Designing a minibinder against a Sel1 repeat family protein

The target was a Sel1 repeat family protein from Brucellaceae.

Target sequence: MAQFQSFNHNENPAAQDRILLEIGMKYAIGRDCEIDVIEAHKWLNIAAIRGNQKAERMRNQVAATMSKSELAAALRCAREWMTAH

Starting binder sequence: LRRRLRRLKRIRKKLNAKIDPLAKAQSKLWAQRRAIIRAAEAAGGPPSPEDQAEIDRLSGKISKITDVLWPLYTKRFDVNDDIEDVEAALAA

A model of the two together, with the target as the first chain:
């Protein structure tokens, strides 16, 4: 979680969605972190639920590379994050 | 549409041929970097200056590979989106 910081909830929703998409892409590609499909799916899914269509398409492509247990973990983590925030 | 689908799949195959060896090389660099950090943690402290320099060197190599991989991954995401669209259009 080296690059991750608390989101500024005072920013407009589109900027927050881009930040979530950016974090998901970093984990999907391994920029400044090792590739982590569970984290990638989690963040892309949160962005997709908030309406980001690019995140939705990227999430679906990441999911296609994941095992059932990895996908379940990512969905659980996204649900927990959204419930706490 | 079937000719377009064949062309898109050919493009994807060429992208994967470029992506796969770079992704493998990057994974090995991550493993090397991780091993140094874990060894320092096991020894109860931060990495030595020599180990920190090696971590930084590995991080630089990883970053250079990522710069090459970034446009390739981005293009593959777009190609996969196009394939999905064409497949949907071909479905009855």
């Amino acid at each position: 979680m080296a690059q991750f910081q608390s989101f500024n909830h005072n920013e407009n929703p589109a900027a927050q969605d881009r930040i979530l998409l950016e974090i998901g892409m970093k984990y999907a590609i391994g920029r400044d972190c090792e590739i982590d499909v569970i984290e990638a799916h989690k963040w892309l899914n949160i962005a997709a639920i908030r309406g980001n269509q690019k995140a939705e398409r990227m999430r679906n492509q990441v999911a296609a590379t994941m095992s059932k247990s990895e996908l379940a973990a990512a969905l659980r983590c996204a649900r927990e994050w959204m419930t706490a925030h | 549409l079937r000719r377009r689908l064949r062309r898109l799949k050919r493009i994807r195959k060429k992208l994967n041929a470029k992506i796969d060896p770079l992704a493998k090389a990057q994974s090995k660099l991550w493993a090397q970097r991780r091993a140094i950090i874990r060894a320092a943690e096991a020894a109860g402290g931060p990495p030595s200056p020599e180990d920190q320099a090696e971590i930084d060197r590995l991080s630089g190599k990883i970053s250079k590979i990522t710069d090459v991989l970034w446009p390739l991954y981005t293009k593959r995401f777009d190609v996969n989106d196009d394939i999905e669209d064409v497949e949907a259009a071909l479905a009855a």

All structures and effects on binding described here were computed, not measured.

1. Were the binder to take on R34I, the prediction ran, the result would be a loss of binding. R34, on the binder's first helix, had formed a salt bridge with the target's E34. Isoleucine is shorter and uncharged, so losing that bridge was the likely cause, although this candidate could not be placed reliably on the target. The starting design remained the running best.

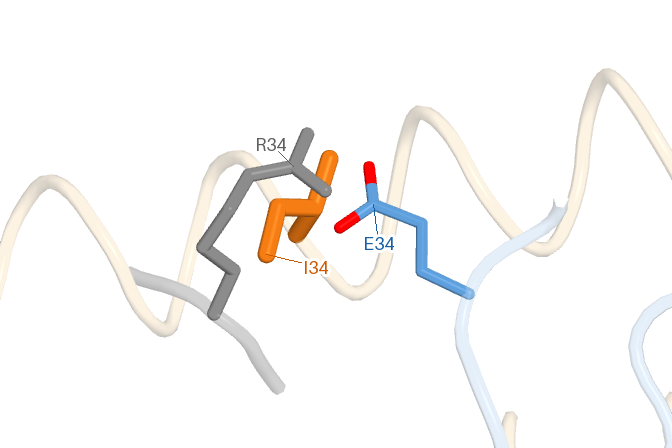
R34I beside target E34, with the old side chain in gray, the new one in orange and the target in blue. These views use one predicted model apiece and draw its polar contacts as dashes; the text goes by what most predictions agree on, which may be fewer bonds.

2. The N80H variant of the binder lost predicted affinity and was set aside. N80, on the second helix, had rested against the target's Q61 and hydrogen-bonded to it. Histidine can also form hydrogen bonds, but its ring may have fitted less well than the small amide. The modelled complex was too uncertain to tell.

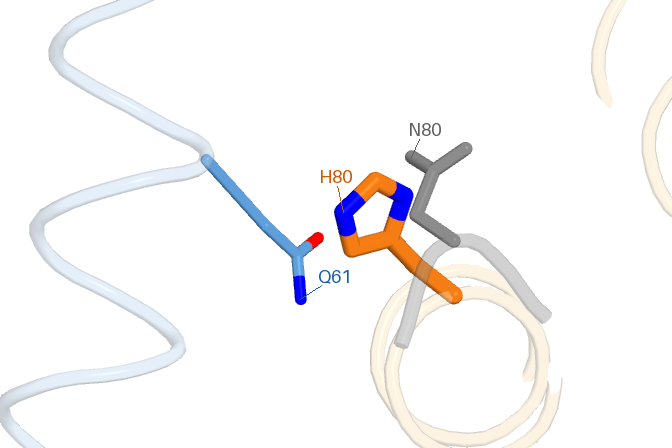
N80H with the target's Q61.

3. As for D67Y, the binder ended up with far worse predicted binding and no dependable placement. D67, on the second helix, had only grazed the target's R31, so its contacts hardly explained so large a drop. Perhaps a negative charge near that arginine helped, or the tyrosine was too bulky. The aspartate stayed.

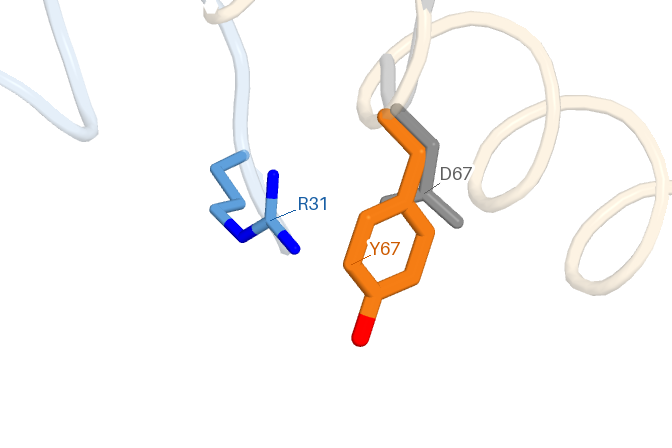
D67Y near target R31, with the variant superimposed on the earlier design's pose.

4. With W30Y, the computed result was a loss of binding, so tryptophan was retained. W30, on the first helix, had lain against the target's loop residues C33 and E34. Tyrosine's smaller ring may have covered that loop less well, but no trustworthy arrangement emerged for this candidate.

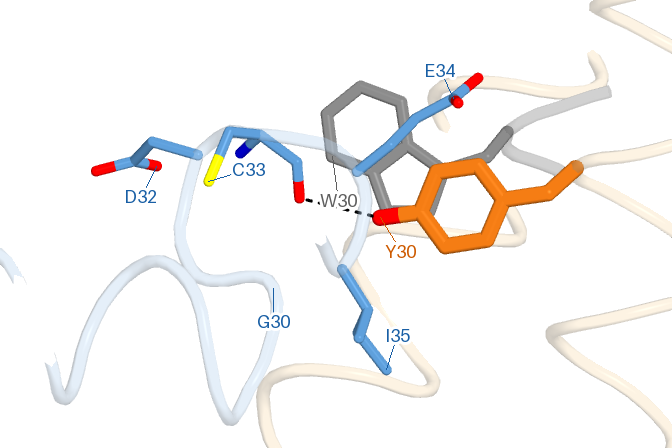
W30Y among target residues G30, D32, C33, E34 and I35.

5. The D81R variant lost affinity in the prediction and was dropped. D81, on the second helix, had leaned on the target's R57, forming a salt bridge with it and a hydrogen bond with the target's Q61. Reversing the charge plausibly set arginine against arginine, though where the binder would then sit was unclear.

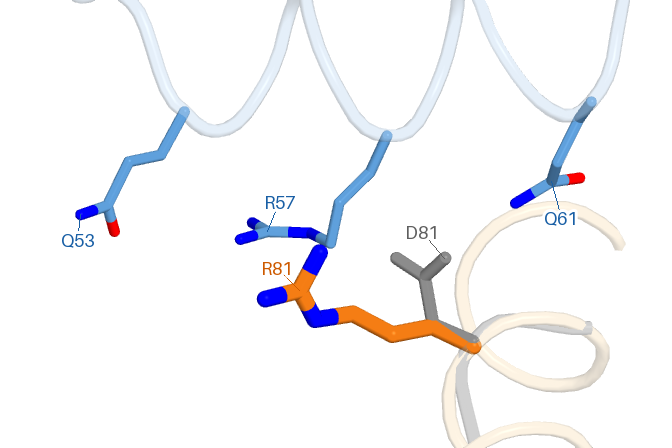
D81R, overlaid on the earlier design's pose, with target Q53, R57 and Q61.

6. As for R76E, the binder was predicted to bind worse, and the running best was unchanged. R76, on the second helix, had made only glancing contact with the target's Q61. The mutation turned a positive charge negative and left the docking uncertain, but the contacts offered no clear reason for the loss.

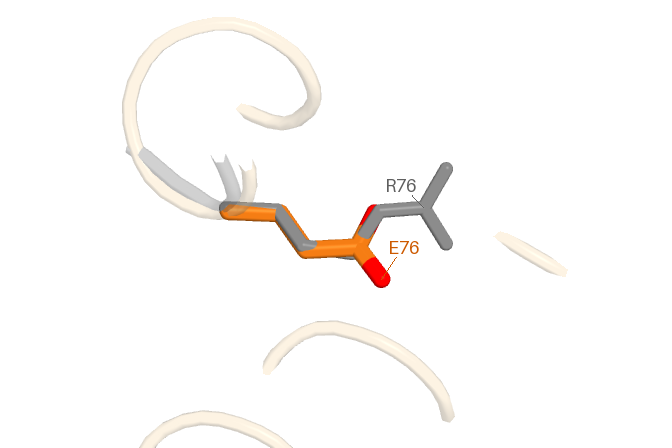
R76E, overlaid on the earlier design's pose, with no target residue near enough to draw.

7. When the binder took on D81L, the result was a large improvement in predicted binding. The aspartate's salt bridge to target R57 and hydrogen bond to Q61 were gone. Instead, L81 nestled against the target's R57 and M58 and made a backbone hydrogen bond to R57. Elsewhere, binder E84 picked up a salt bridge to R57, and binder F77 gained contact with target M25 and A28. An uncharged residue seemed to suit this spot beside methionine and the arginine's hydrocarbon stem, with a neighbor supplying the charge. This candidate became the running best.

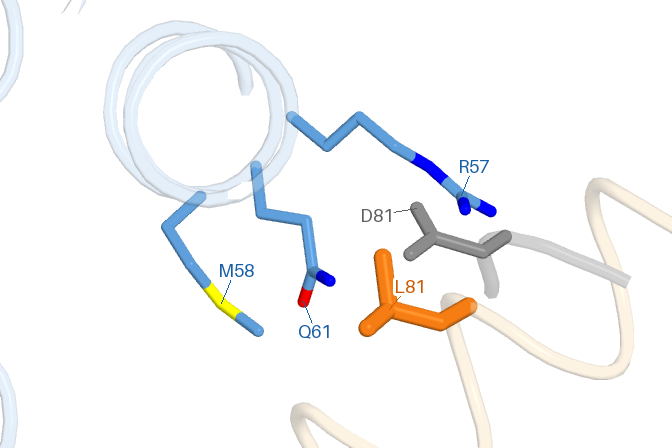
D81L with target R57, M58 and Q61.

8. The W30F variant, built on that new design, lost much of its predicted affinity and was discarded. Phenylalanine kept an aromatic ring where W30 had met the target's C33 and E34, yet no convincing complex formed. As with tyrosine, a single ring apparently could not replace the broad indole of tryptophan.

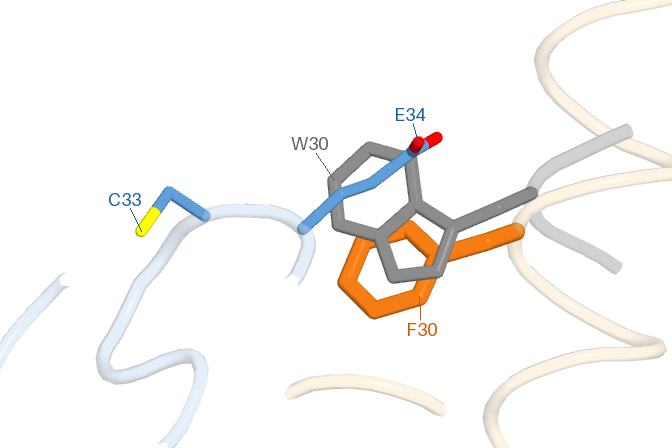
W30F beside target C33 and E34.

9. As for N80Q, the binder ended up far worse in computed binding, so N80 stayed. Glutamine carries the same amide that asparagine had offered the target's Q61, but one carbon farther out. Its own contacts could not be established. Together with the histidine result, this suggested that the contact depended on asparagine's particular reach.

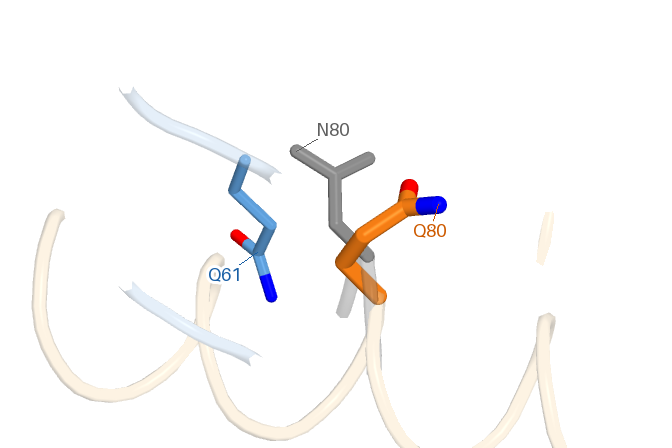
N80Q next to target Q61.

10. Were the binder to carry W30V, the expected result would be a large loss of binding. Valine is hydrophobic but small and branched, and probably could not span target C33 and E34 as tryptophan had. The candidate had no well-defined position on the target and was not kept.

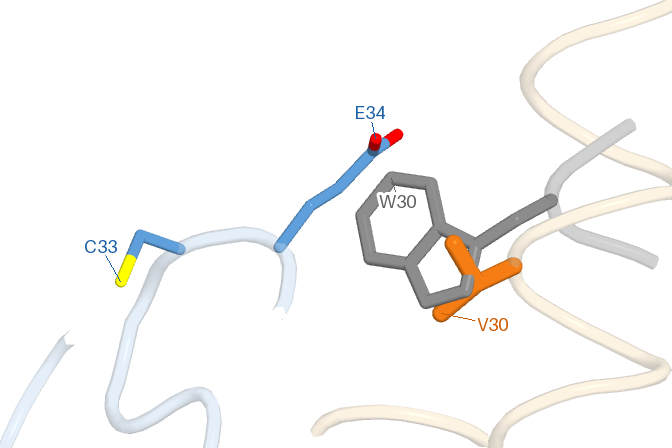
W30V with the target's C33 and E34.

11. The Q26R variant gained a great deal of predicted affinity. Q26, on the first helix, had made no consistent contact with the target, whereas R26 hydrogen-bonded to the backbone of the target's I29 and G30, where a helix gives way to a loop. Arginine's length and hydrogen-bond donors probably suited the carbonyls there. Nearby, binder W30 traded target C33 for G30 and I35, and binder T66 settled against target R31. Binder Y73 and F77 lost contact with target I35 and A28, respectively. Q26R joined D81L in the running best.

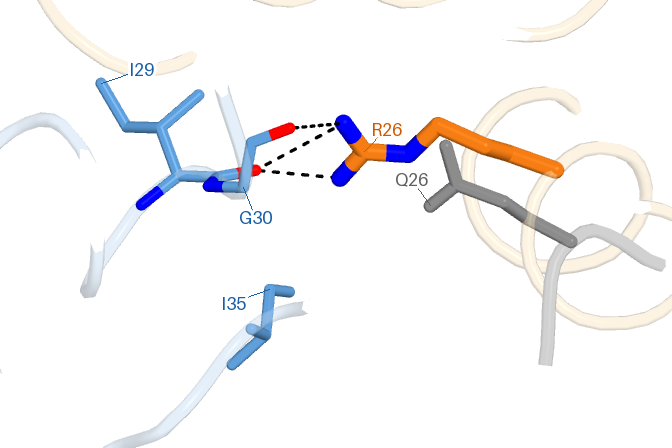
Q26R with target I29, G30 and I35.

12. As for T74L, the binder was predicted to bind about as well as before. T74, on the second helix, had just brushed the target's M25 and I29, and the larger leucine made fuller contact with I29. That added hydrophobic contact brought no evident benefit, and the mutation was not carried forward.

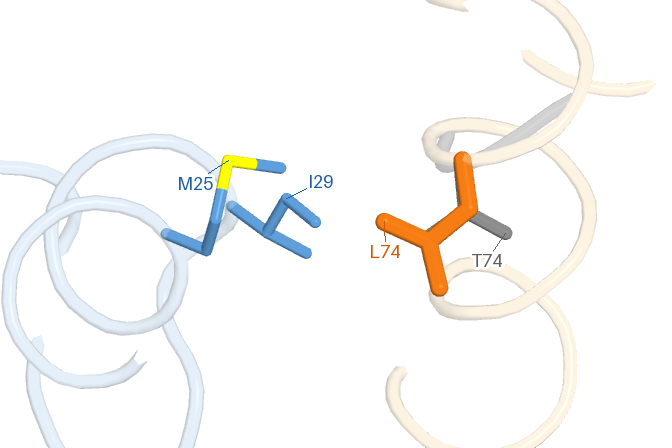
T74L near target M25 and I29.

13. When W30Y was tried again, now alongside Q26R+D81L, the result was a large loss of modelled binding. Tryptophan had covered the target's G30, E34 and I35. Tyrosine hydrogen-bonded to the backbone of target G30 and C33 but lay against only E34. The new polar contacts apparently did not make up for the lost coverage, and W30 stayed.

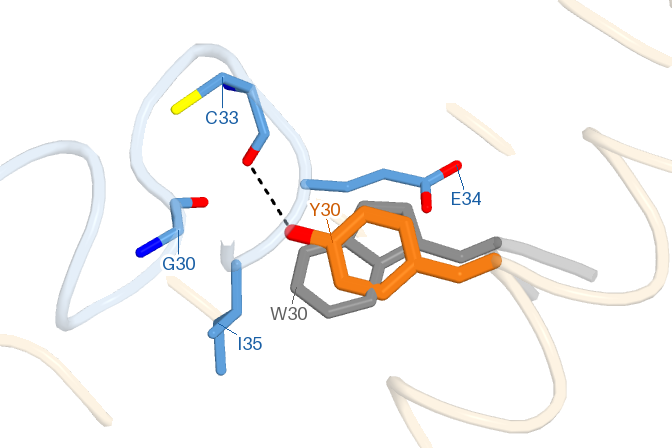
W30Y with target G30, C33, E34 and I35.

14. The F77Y variant lost computed affinity and was passed over. F77, on the second helix, had sat against the target's M58 and Q61, with a backbone hydrogen bond to Q61. Tyrosine kept all this and also reached target M25 and V62, while binder W30 slipped from target G30 and I35 to C33. That shift, or a hydroxyl in a largely nonpolar patch, may have outweighed the extra contact.

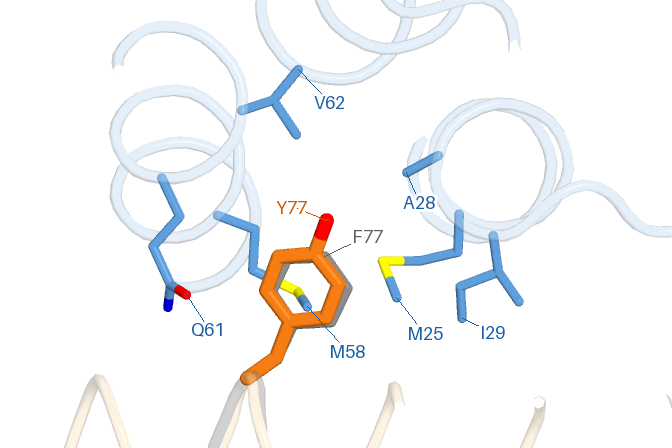
F77Y among target M25, A28, I29, M58, Q61 and V62.

15. As for A39R, the binder ended up with about the same predicted binding. Neither alanine nor arginine at this first-helix position made lasting contact with the target, which presumably explained why the added length and charge mattered so little. The running best kept its alanine.

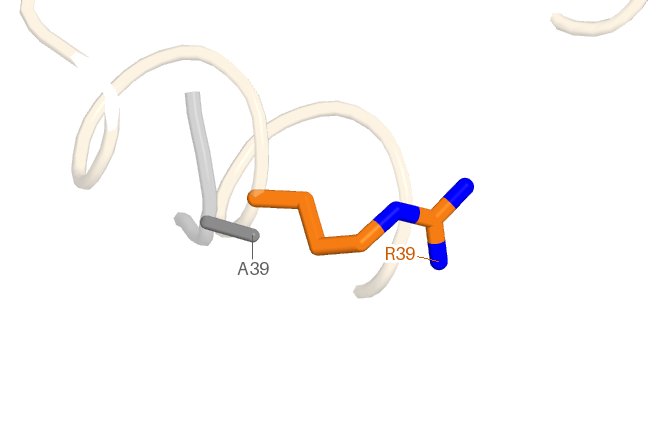
A39R, with no target residue close enough to be shown.

16. With F77L, the predicted result was a loss of binding, and F77 was retained. Leucine still touched the target's M58 but gave up both the packing and the backbone hydrogen bond with Q61. A new salt bridge from binder D78 to target K54 apparently did not compensate. The site seemed to prefer a flat, wholly nonpolar ring.

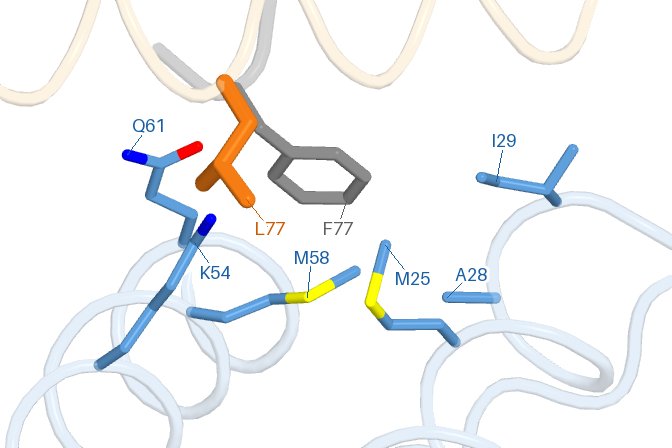
F77L among target M25, A28, I29, K54, M58 and Q61.

17. The T66Q variant lost predicted affinity heavily and went no further. T66, on the second helix, had fitted against the target's R31, whereas glutamine only skimmed the loop from G30 to C33. Binder D67 also lost the salt bridge it had by then formed with R31, and binder W70 lost contact with target M25. The longer side chain may have unsettled its neighbors.

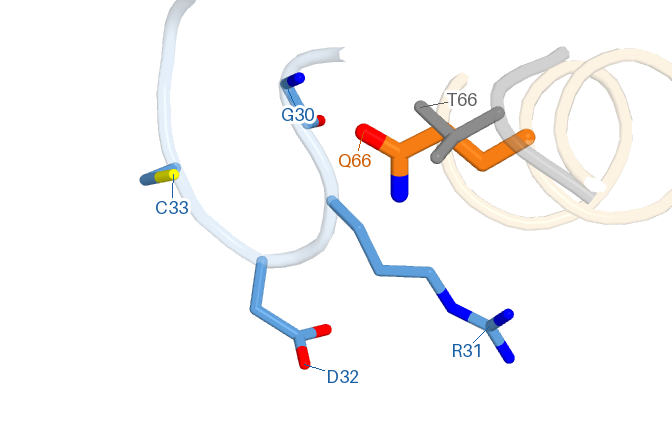
T66Q beside target G30, R31, D32 and C33.

18. As for L81A, the binder ended up binding better in the prediction. In the running best, leucine had rested on the target's R57 and made a backbone hydrogen bond to it. Alanine kept only the hydrogen bond, so no new contact explained the gain. Perhaps the earlier benefit of D81L had owed more to removing aspartate than to adding bulk, and a small, helix-favoring residue fitted more easily. This candidate became the running best.

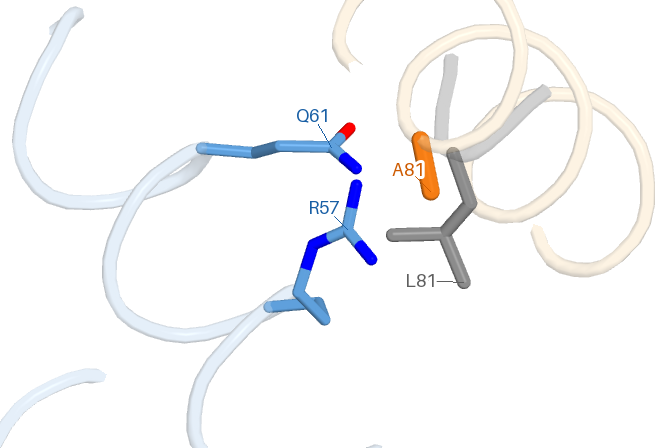
L81A with target R57 and Q61.

19. Were the binder to take on T66V, the calculation indicated, the result would be a large loss of binding. Valine has nearly threonine's shape and still met the target's R31, but binder W30 lost contact with target G30 and I35. Given the glutamine result too, a hydroxyl on a short side chain may have helped seat the binder on this loop, though no hydrogen bond from it to the target was seen. T66 stayed.

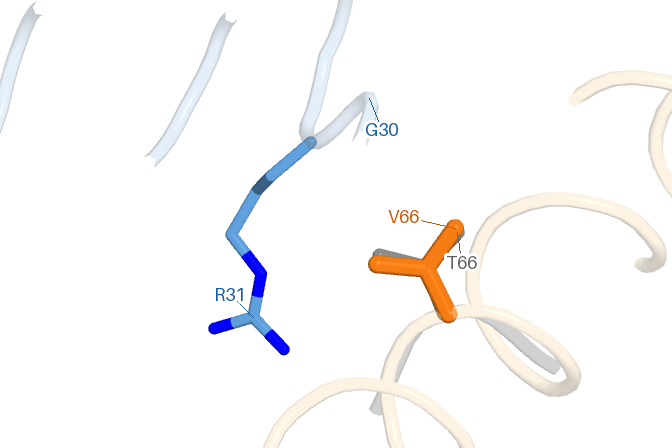
T66V next to target G30 and R31.

The best design overall was candidate 18, which differed from the start by Q26R+D81A. It was predicted to bind far better than the starting binder, and its interface was modelled with confidence.

Final binder sequence: LRRRLRRLKRIRKKLNAKIDPLAKARSKLWAQRRAIIRAAEAAGGPPSPEDQAEIDRLSGKISKITDVLWPLYTKRFDVNADIEDVEAALAA

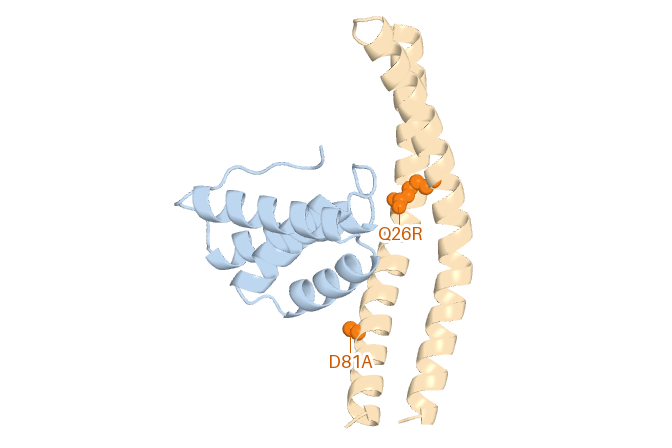
The whole final complex, with the target in pale blue, the binder in pale orange and the side chains changed by Q26R+D81A as orange spheres.

Along the target's stretch from I29 to I35, the predictions favored a binder with arginine at 26 to reach the backbone, tryptophan at 30 to cover the loop, and arginine at 34 to pair with target E34. The target's R31 was best met by threonine at 66 and aspartate at 67. The binder's aromatic W70 and Y73 both lay against target I29, with W70 also reaching M25, K26 and R31, although neither was varied.

Along the target's helix from R57 to V62, the predictions favored phenylalanine at binder position 77 against M58, Q61 and V62, and asparagine at 80 to hydrogen-bond with Q61. Position 81 did best small and uncharged, leaving the binder's E84 and D85 to pair with target R57.

The predictions argued against smaller residues at binder position 30, aspartate or arginine at 81, and the changes that removed or reversed the charges at 34, 67 and 76. Even close substitutes such as T66V, F77Y and N80Q lowered computed binding, while the larger side chains tried at 39 and 74 made little difference.